# Nanobody design against a Streptomyces DUF4111 domain-containing protein

The target, a DUF4111 domain-containing protein from Streptomyces: MPAEDVARAVVAGVPGLLGELAEDTRNVLLTLARAWVTLDTGAVVPKGAAAGWALGRLPGEHRPALAHAREVYLGEAEENWGRVGPGRVADCAAYLAGRVRELAPGSG

The starting nanobody, numbered sequentially along the chain: EVQLQASGGGLVQAGGSLRLSCAASRSLFVLKEMGWYRQAPGKQRELVASIGFFGDTNYPDSVKGRFAISRDNAENTVYLQMNSLKPEDTAVYYCNTLGSRRRDFWGQGTQVTVSS

Here is the predicted structure of the unmutated complex.
């Protein structure tokens, strides 16, 4: 488990991170996935592994955006958010942010 | 205001220690992996320490065991503790984010000079 103050700082940072979604889509999605796995499991893993973990837990409608982020990060695909669509990107980011927020100590 | 400000450099004898600090704006620090880089004259800039937002650290072999990176999330500050310094550690040291589209902005560095 990360220290409670570290977890609070991460959750407090989510709104600012979401504000970067349009300009830094891959990194925002991967960072949210990394935050989720670490807050949920206590394990700190590389972004690729974090995305893999989150893909196994996402509803199907949110998987395409995170899968693309992971594939680009791993060098397996050319980055193209137009194919995923901005609506899917936004919905995926919102879902991931929700999972991170639910794991905050003393969430309210 | 100031987006990345590295400080704490100076002249030190071999075997000595220095602690560098870097104040970052919130947008460059929160949920970002942070790193210290160095550049000696005539050489390319190289990463010498990195720290993730959960505190996970990484170092190249040239400084492993001698350098320690840390972060203070409340103060948006990252530190580099440098021990057992060698003349080859002489360089300008910079802090920045890793893996972001911010790679072209470096700010001012801080000079570290290690004399024998």
């Amino acid at each position: 488990m990360p220290a409670e103050d570290v977890a609070r700082a991460v959750v407090a940072g989510v709104p600012g991170l979401l504000g970067e979604l349009a300009e830094d889509t891959r990194n925002v999605l991967l960072t949210l996935a990394r935050a989720w796995v670490t807050l949920d499991t206590g394990a700190v893993v590389p972004k690729g592994a974090a995305a893999g973990w989150a893909l196994g837990r996402l509803p199907g409608e949110h998987r395409p955006a995170l899968a693309h982020a992971r594939e680009v990060y791993l060098g397996e695909a050319e980055e193209n958010w137009g194919r995923v669509g901005p609506g899917r990107v936004a919905d995926c980011a919102a879902y991931l942010a929700g999972r991170v927020r639910e794991l905050a100590p003393g969430s309210g | 205001e100031v987006q990345l400000q590295a400080s704490g450099g100076g002249l030190v004898q071999a075997g000595g220690s220095l602690r560098l600090s870097c104040a970052a704006s919130r947008s460059l620090f929160v949920l970002k992996e942070m790193g210290w880089y160095r550049q000696a004259p005539g050489k390319q800039r190289e990463l010498v320490a990195s720290i993730g937002f959960f505190g996970d650290t990484n170092y190249p072999d040239s400084v492993k065991g001698r350098f320690a990176i840390s972060r203070d999330n409340a103060e948006n500050t990252v530190y580099l503790q440098m021990n057992s310094l060698k003349p080859e550690d002489t360089a300008v040291y910079y802090c920045n984010t890793l893996g972001s589209r911010r790679r072209d902005f470096w700010g001012q560095g801080t000079q570290v000079t290690v004399s024998s």

Every structure and every effect on binding here came from computational prediction, and none was measured.

## Polar side chains in CDR2 and CDR1

Probably, changing the binder's Asp56 to Asn left it binding less tightly, going by the prediction. This CDR2 aspartate had formed a salt bridge with the target's Arg34 and rested against its Val44. With Asn, the binder could not be placed reliably. The two side chains are nearly the same shape, so I suspect the missing charge mattered.

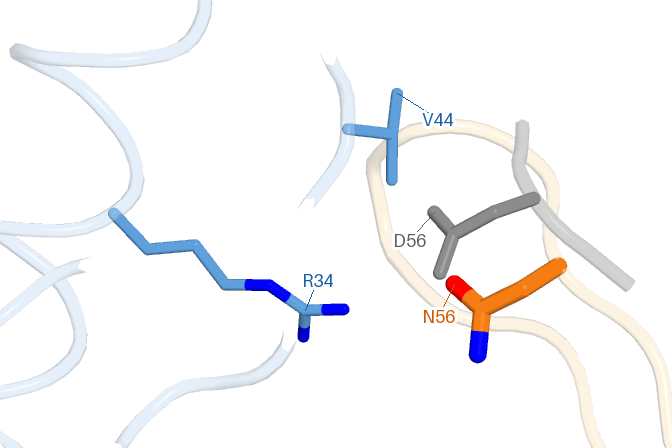
Binder Asp56 to Asn near target Arg34 and Val44, with the old side chain gray, the new one orange and target residues blue. The close-ups each come from a single predicted structure, whose polar contacts are dashed; the discussion ignores those that don't recur across predictions.

The way I see it, Ser27 to Arg in CDR1 was a non-event for predicted binding. Both side chains only grazed the target's Glu20, so the added charge found no salt bridge. Elsewhere, binder Arg102 picked up contact with target Glu23, while binder Arg101 lost its hydrogen bond to that residue's backbone. The starting sequence remained the working design.

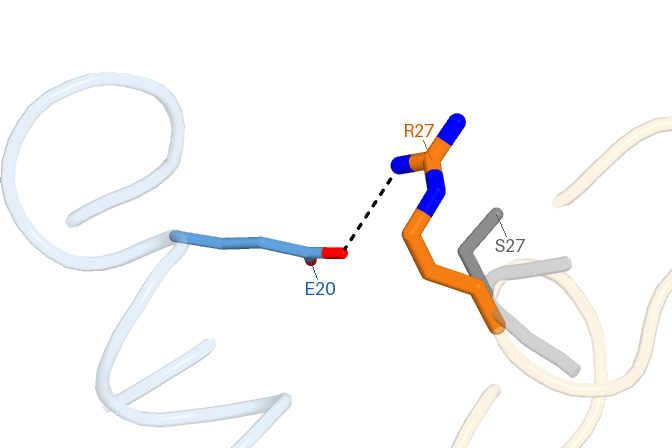
Binder Ser27 to Arg beside target Glu20.

With Asp56 to Ser in the binder, the modelled complex was likely looser than with the working design. No dependable arrangement emerged. Serine can hydrogen bond but is short and neutral, which again suggested that the target's Arg34 needed a charged partner.

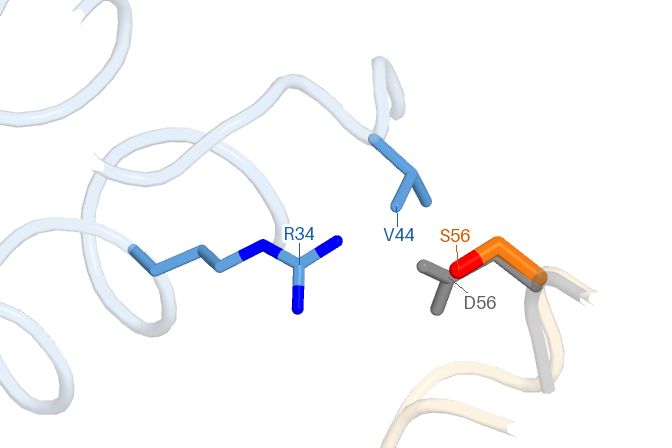
Binder Asp56 to Ser, overlaid on the earlier pose, with target Arg34 and Val44.

Re: Lys32 to Ile in CDR1, the binder was predicted to hold the target more loosely. Lysine had made a salt bridge with the target's Glu20, and without it the placement became uncertain. A branched hydrocarbon offers a carboxylate nothing to pair with, a plausible reason for the loss.

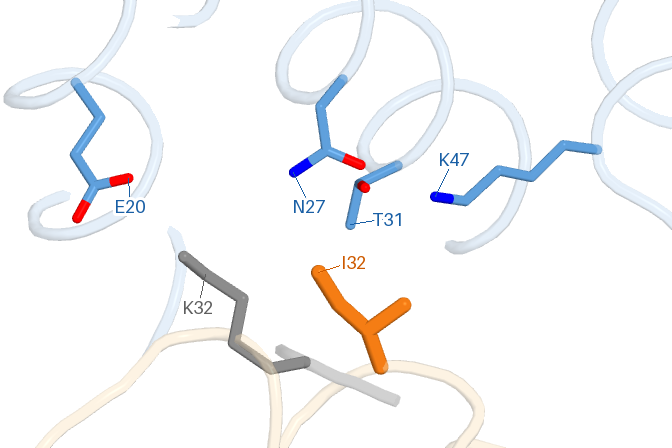
Binder Lys32 to Ile with target Glu20, Asn27, Thr31 and Lys47.

## CDR1 and CDR3 along the target's helices

Changing the binder's Ser27 to Ile and Val30 to Ala probably weakened binding in the model. Ser27 had only skimmed target Glu20, whereas Val30 had lain against target Gly13. The pair gave no trustworthy pose. Alanine may have covered too little of the helix there, though the two changes could not be separated.

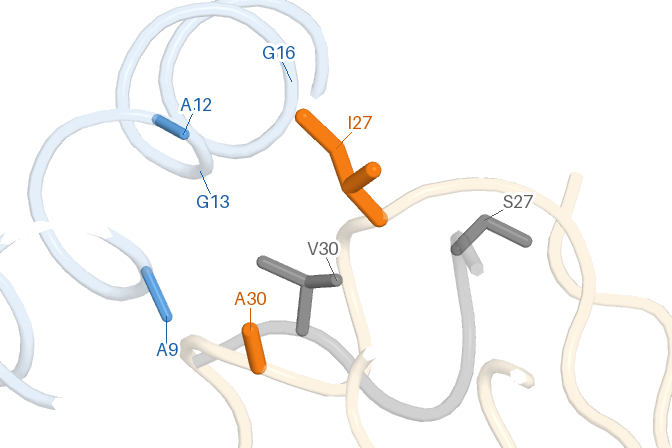
Binder Ser27 to Ile and Val30 to Ala, with target Ala9, Ala12, Gly13 and Gly16.

As I read it, Leu31 to Ile in CDR1 with Gly99 to Tyr in CDR3 was a loss for predicted binding. Leu31 had nestled among the target's Val10, Gly13 and Leu17, and Gly99 had brushed its Arg26 and Asn27. The new binder had no clear position. Isoleucine's earlier branch might have spoiled the hydrophobic fit, or tyrosine might have crowded the loop.

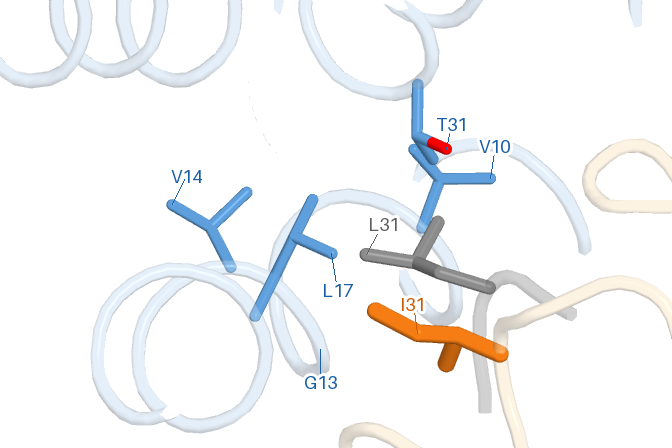
Binder Leu31 to Ile with target Val10, Gly13, Val14, Leu17 and Thr31.

With Ser27 to Arg and Arg101 to Trp in the binder, the computed complex was likely no different in strength from the working design's. Arg27 again hardly reached target Glu20. In CDR3, Arg101 had touched target Glu23 and hydrogen bonded to its backbone, while Trp leaned on target Asp24 instead. Binder Leu31 also gained contact with target Thr31. These contacts may have offset the lost bond, but neither change was kept.

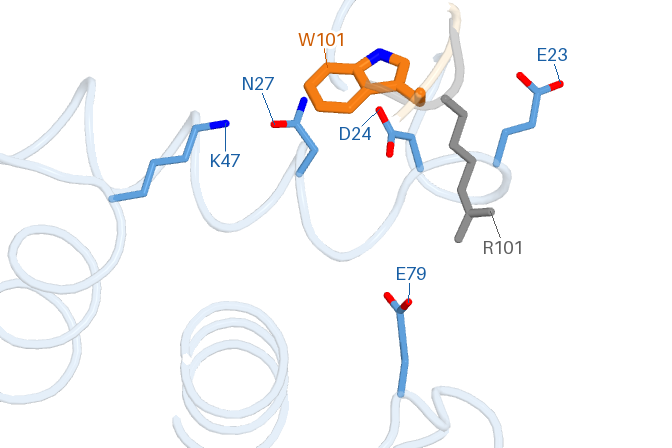
Binder Arg101 to Trp with target Glu23, Asp24, Asn27, Lys47 and Glu79.

Re: Val30 to Asn in CDR1, the binder was predicted to grip the target more tightly. Asn kept valine's contact with target Gly13 and added a hydrogen bond to its backbone. Glycine leaves the main chain of a helix unusually accessible, which probably suited a small amide. This became the working design.

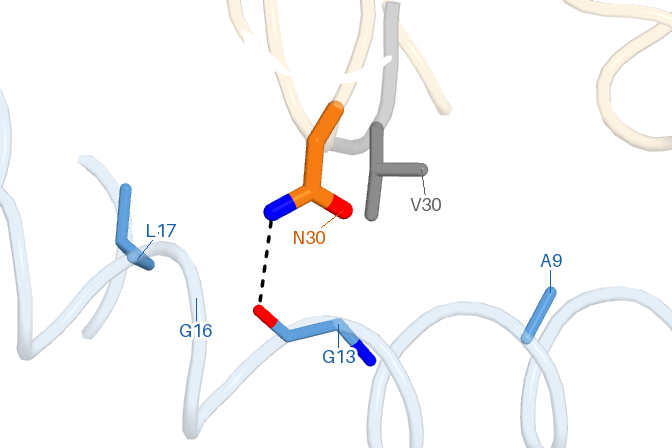
Binder Val30 to Asn with target Ala9, Gly13, Gly16 and Leu17.

## CDR2 and the loops around it

Changing the binder's Asp56 to Trp probably left it binding far less tightly in the model. No credible pose was found. Like Asn and Ser, Trp removed the charge facing target Arg34, and its bulk may also have been hard to fit beside target Val44. Asp56 stayed.

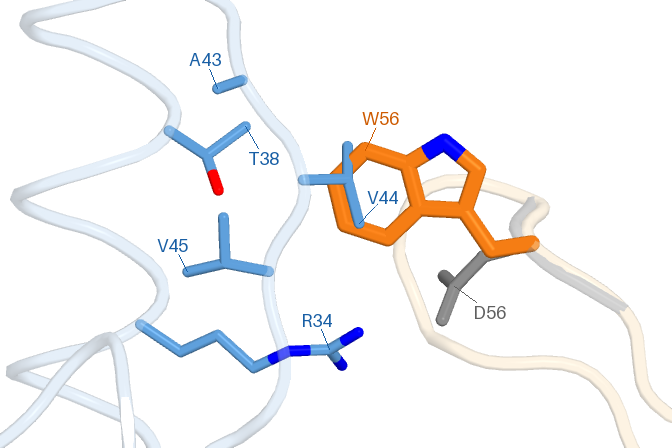
Binder Asp56 to Trp, overlaid on the earlier pose, with target Arg34, Thr38 and Val44.

To my eye, Phe54 to Lys in CDR2 was a large loss for predicted binding. The ring had sat among the target's Pro2, Val6, Val10, Ala35, Thr38 and Val44. With Lys, the model could not settle on a placement. Burying a charge in that mostly nonpolar patch would be costly, and nearby target Arg34 may have repelled it too.

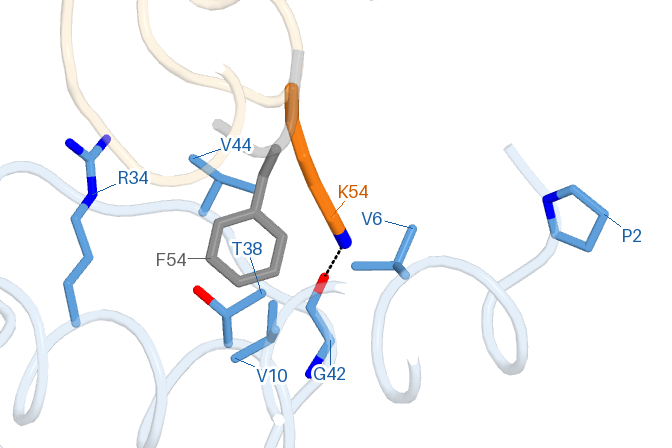
Binder Phe54 to Lys with target Pro2, Val6, Val10, Arg34, Thr38 and Val44.

With Ser100 to Leu and Arg102 to Leu in CDR3, the predicted complex was likely much looser than the working design's. In that design, Ser100 had hydrogen bonded to target Asp24, and Arg102 had touched target Glu20 and formed a salt bridge with target Glu23. The leucine version docked ambiguously. Two greasy side chains were probably a poor match for this acidic stretch.

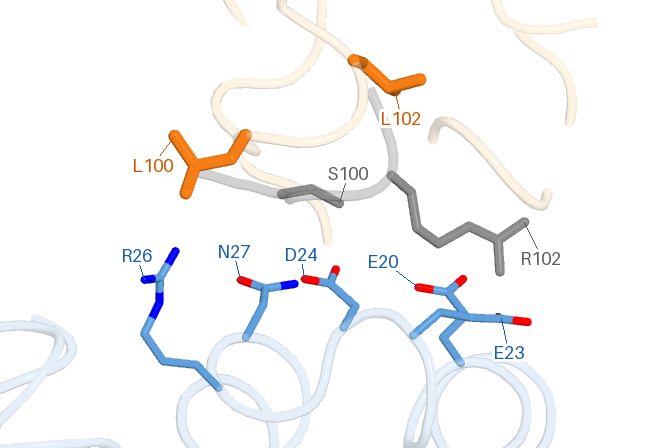
Binder Ser100 to Leu and Arg102 to Leu, overlaid on the earlier pose, with target Glu20, Glu23 and Asp24.

Re: Phe53 to Val and Phe54 to Asp in CDR2, the binder was expected to hold the target far more loosely. Phe53 had covered target Val10, and Phe54 the wider nonpolar patch around it. No reliable complex was obtained. Shrinking one hydrophobic side chain and charging the other could each have contributed.

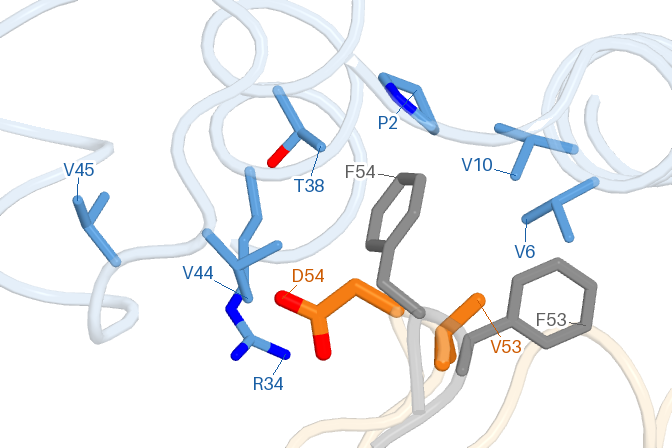
Binder Phe53 to Val and Phe54 to Asp, overlaid on the earlier pose, with target Val6, Val10, Arg34 and Thr38.

Changing Asn30 to Thr in CDR1, along with Gly52 to Asp and Asn58 to Asp in CDR2, probably weakened modelled binding a great deal. The binder's orientation became uncertain. Only Asn30 had made steady contact, at target Gly13, and the shorter threonine may have missed that hydrogen bond. The aspartates could equally have disturbed CDR2, so the contacts did not identify a cause.

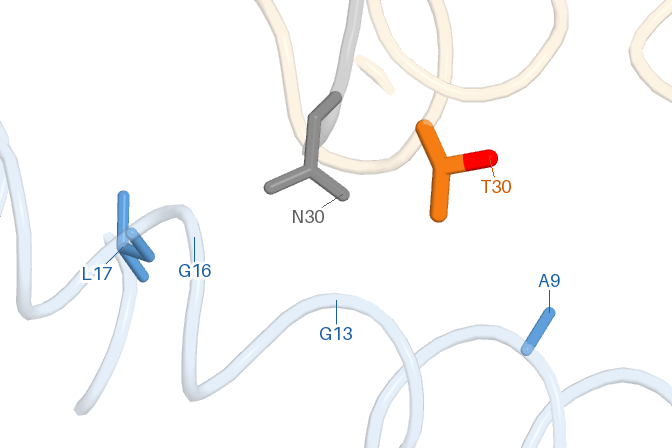
Binder Asn30 to Thr with target Ala9, Gly13, Gly16 and Leu17.

The way I see it, the binder's Ser27 to Tyr, Phe54 to Val and Arg101 to Leu together were a heavy loss for predicted binding. Ser27 had been peripheral, but Phe54 had filled the nonpolar patch, and Arg101 now had a backbone hydrogen bond to target Asp24 and a salt bridge with target Glu79. No convincing pose survived. Valine may have been too short, although any of the three could have contributed.

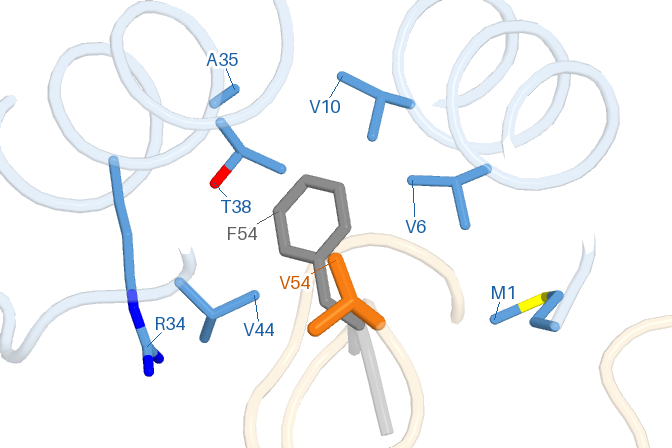
Binder Phe54 to Val with target Val6, Val10, Arg34, Ala35, Thr38 and Val44.

## CDR3 and the acidic stretch

With Gly99 to Ser, Ser100 to Glu and Arg102 to His in CDR3, the computed complex was likely tighter than the working design's. His102 hydrogen bonded to target Glu20, replacing arginine's contact there and its salt bridge with target Glu23. Neither Ser99 nor Glu100 touched the target steadily, so a slight contact with its Asn27 and a hydrogen bond to its Asp24 were gone. The contacts did not explain the gain, but all three changes entered the working design.

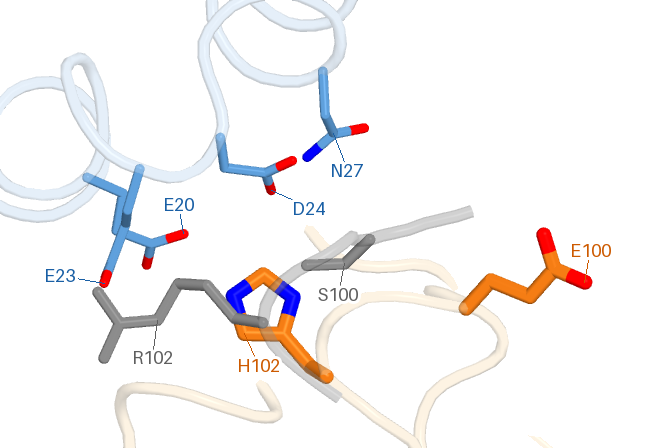
Binder Ser100 to Glu and Arg102 to His with target Glu20, Glu23, Asp24 and Asn27.

Re: Asn30 to Val, Arg101 to Lys and Asp104 to Ser, the binder was predicted to bind more loosely. Val30 lost the hydrogen bond to target Gly13 and scarcely reached it. Lys101 kept arginine's contacts with target Glu23 and Asp24, including the bond to the Glu23 backbone, but lacked its salt bridge with Asp24. Position 104 in CDR3 made no steady contact either way. Reverting position 30 plausibly contributed, given Asn's earlier gain on its own.

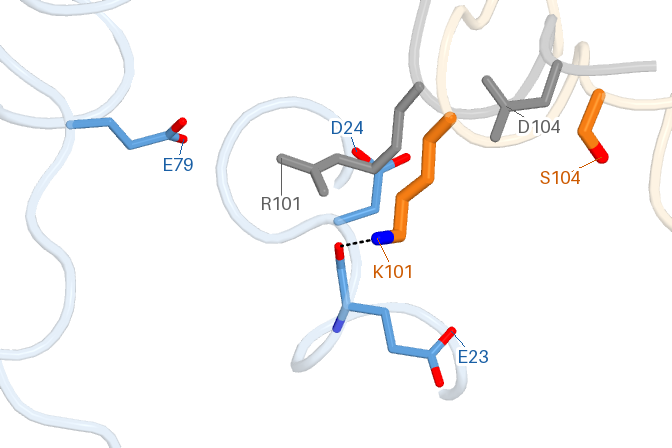
Binder Arg101 to Lys and Asp104 to Ser with target Glu23, Asp24 and Glu79.

## Position 54 and the nonpolar patch

Probably, changing the binder's Phe54 to Trp tightened binding in the model. In the working design, Phe had contacted the target's Pro2, Val10, Ala35, Thr38 and Leu39. Trp kept these, reached its Val6, Ala7 and Val44, and hydrogen bonded to its Thr38 and the backbone of its Arg34. Binder Leu31 also gained contact with target Thr31. A larger ring with some polar character apparently suited the patch, and the change was carried forward.

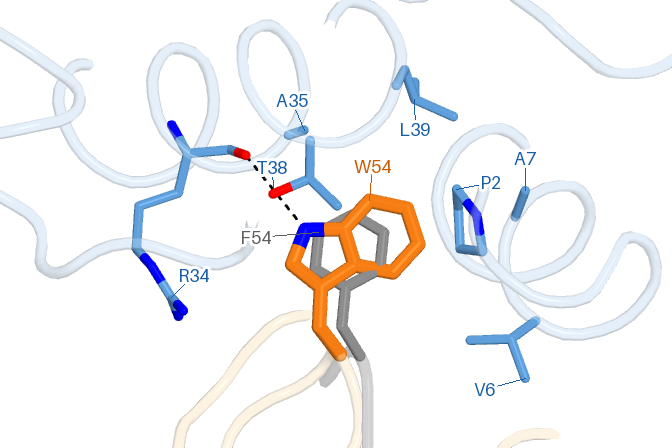
Binder Phe54 to Trp with target Pro2, Val6, Ala7, Arg34, Ala35, Thr38 and Leu39.

As I read it, the binder's Trp54 to Leu with Ser99 to His was a gain for predicted binding. Leu touched only the target's Arg34, Thr38 and Val44, giving up tryptophan's hydrogen bonds and broad coverage. Where Ser99 had just grazed target Asp24, His hydrogen bonded to it and lay against target Asn27. Binder framework residue Asn73 met target Ala9, while binder Phe53 lost contact with target Arg34 and Ala35. His99 may have outweighed the smaller footprint at 54, but neither change was tested alone. Both were kept.

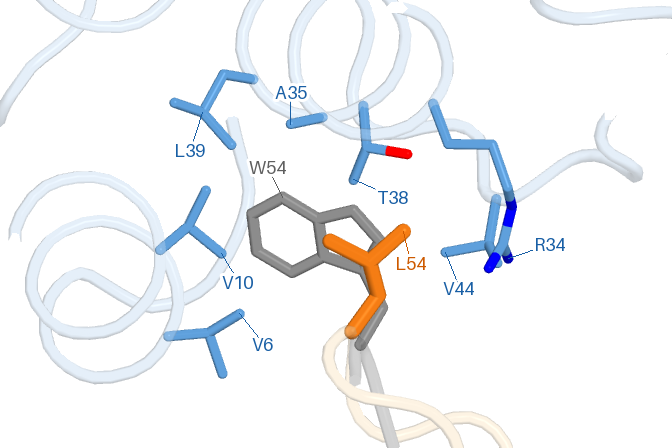
Binder Trp54 to Leu with target Val6, Val10, Arg34, Ala35, Thr38, Leu39 and Val44.

## The whole interface

The best design overall carried Val30 to Asn, Phe54 to Leu, Gly99 to His, Ser100 to Glu and Arg102 to His. It was predicted to bind far better than the start, with a confidently modelled interface.

Its sequence: EVQLQASGGGLVQAGGSLRLSCAASRSLFNLKEMGWYRQAPGKQRELVASIGFLGDTNYPDSVKGRFAISRDNAENTVYLQMNSLKPEDTAVYYCNTLHERHRDFWGQGTQVTVSS

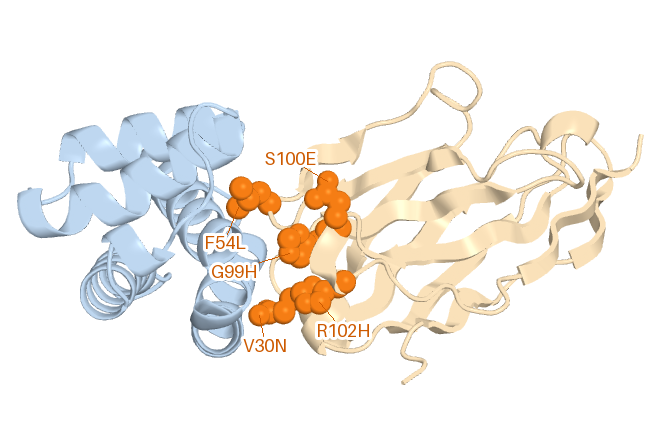
The final complex, with the target pale blue, the binder pale orange and side chains that differ from the start as orange spheres.

The predictions favored a hydrophobic core, with binder Leu31 and Phe53 over target Val10 and a sizeable nonpolar side chain at binder position 54. Trp helped there on its own, and Leu worked alongside His99. Around that core, they favored binder Asp56 opposite target Arg34, binder Lys32 opposite target Glu20, and binder Asn30 bonding to the backbone of target Gly13. In CDR3, they favored hydrogen bond donors, with His99 and Arg101 facing the target's Glu23 and Asp24, although Trp at 101 was tolerated earlier. Arg at binder position 27 made little difference.

On the binder, the predictions argued against removing the charge at 32 or 56 and against Lys at 54. With less certainty, since other changes came with them, they also disfavored Asp or Val at 54 and paired leucines at 100 and 102.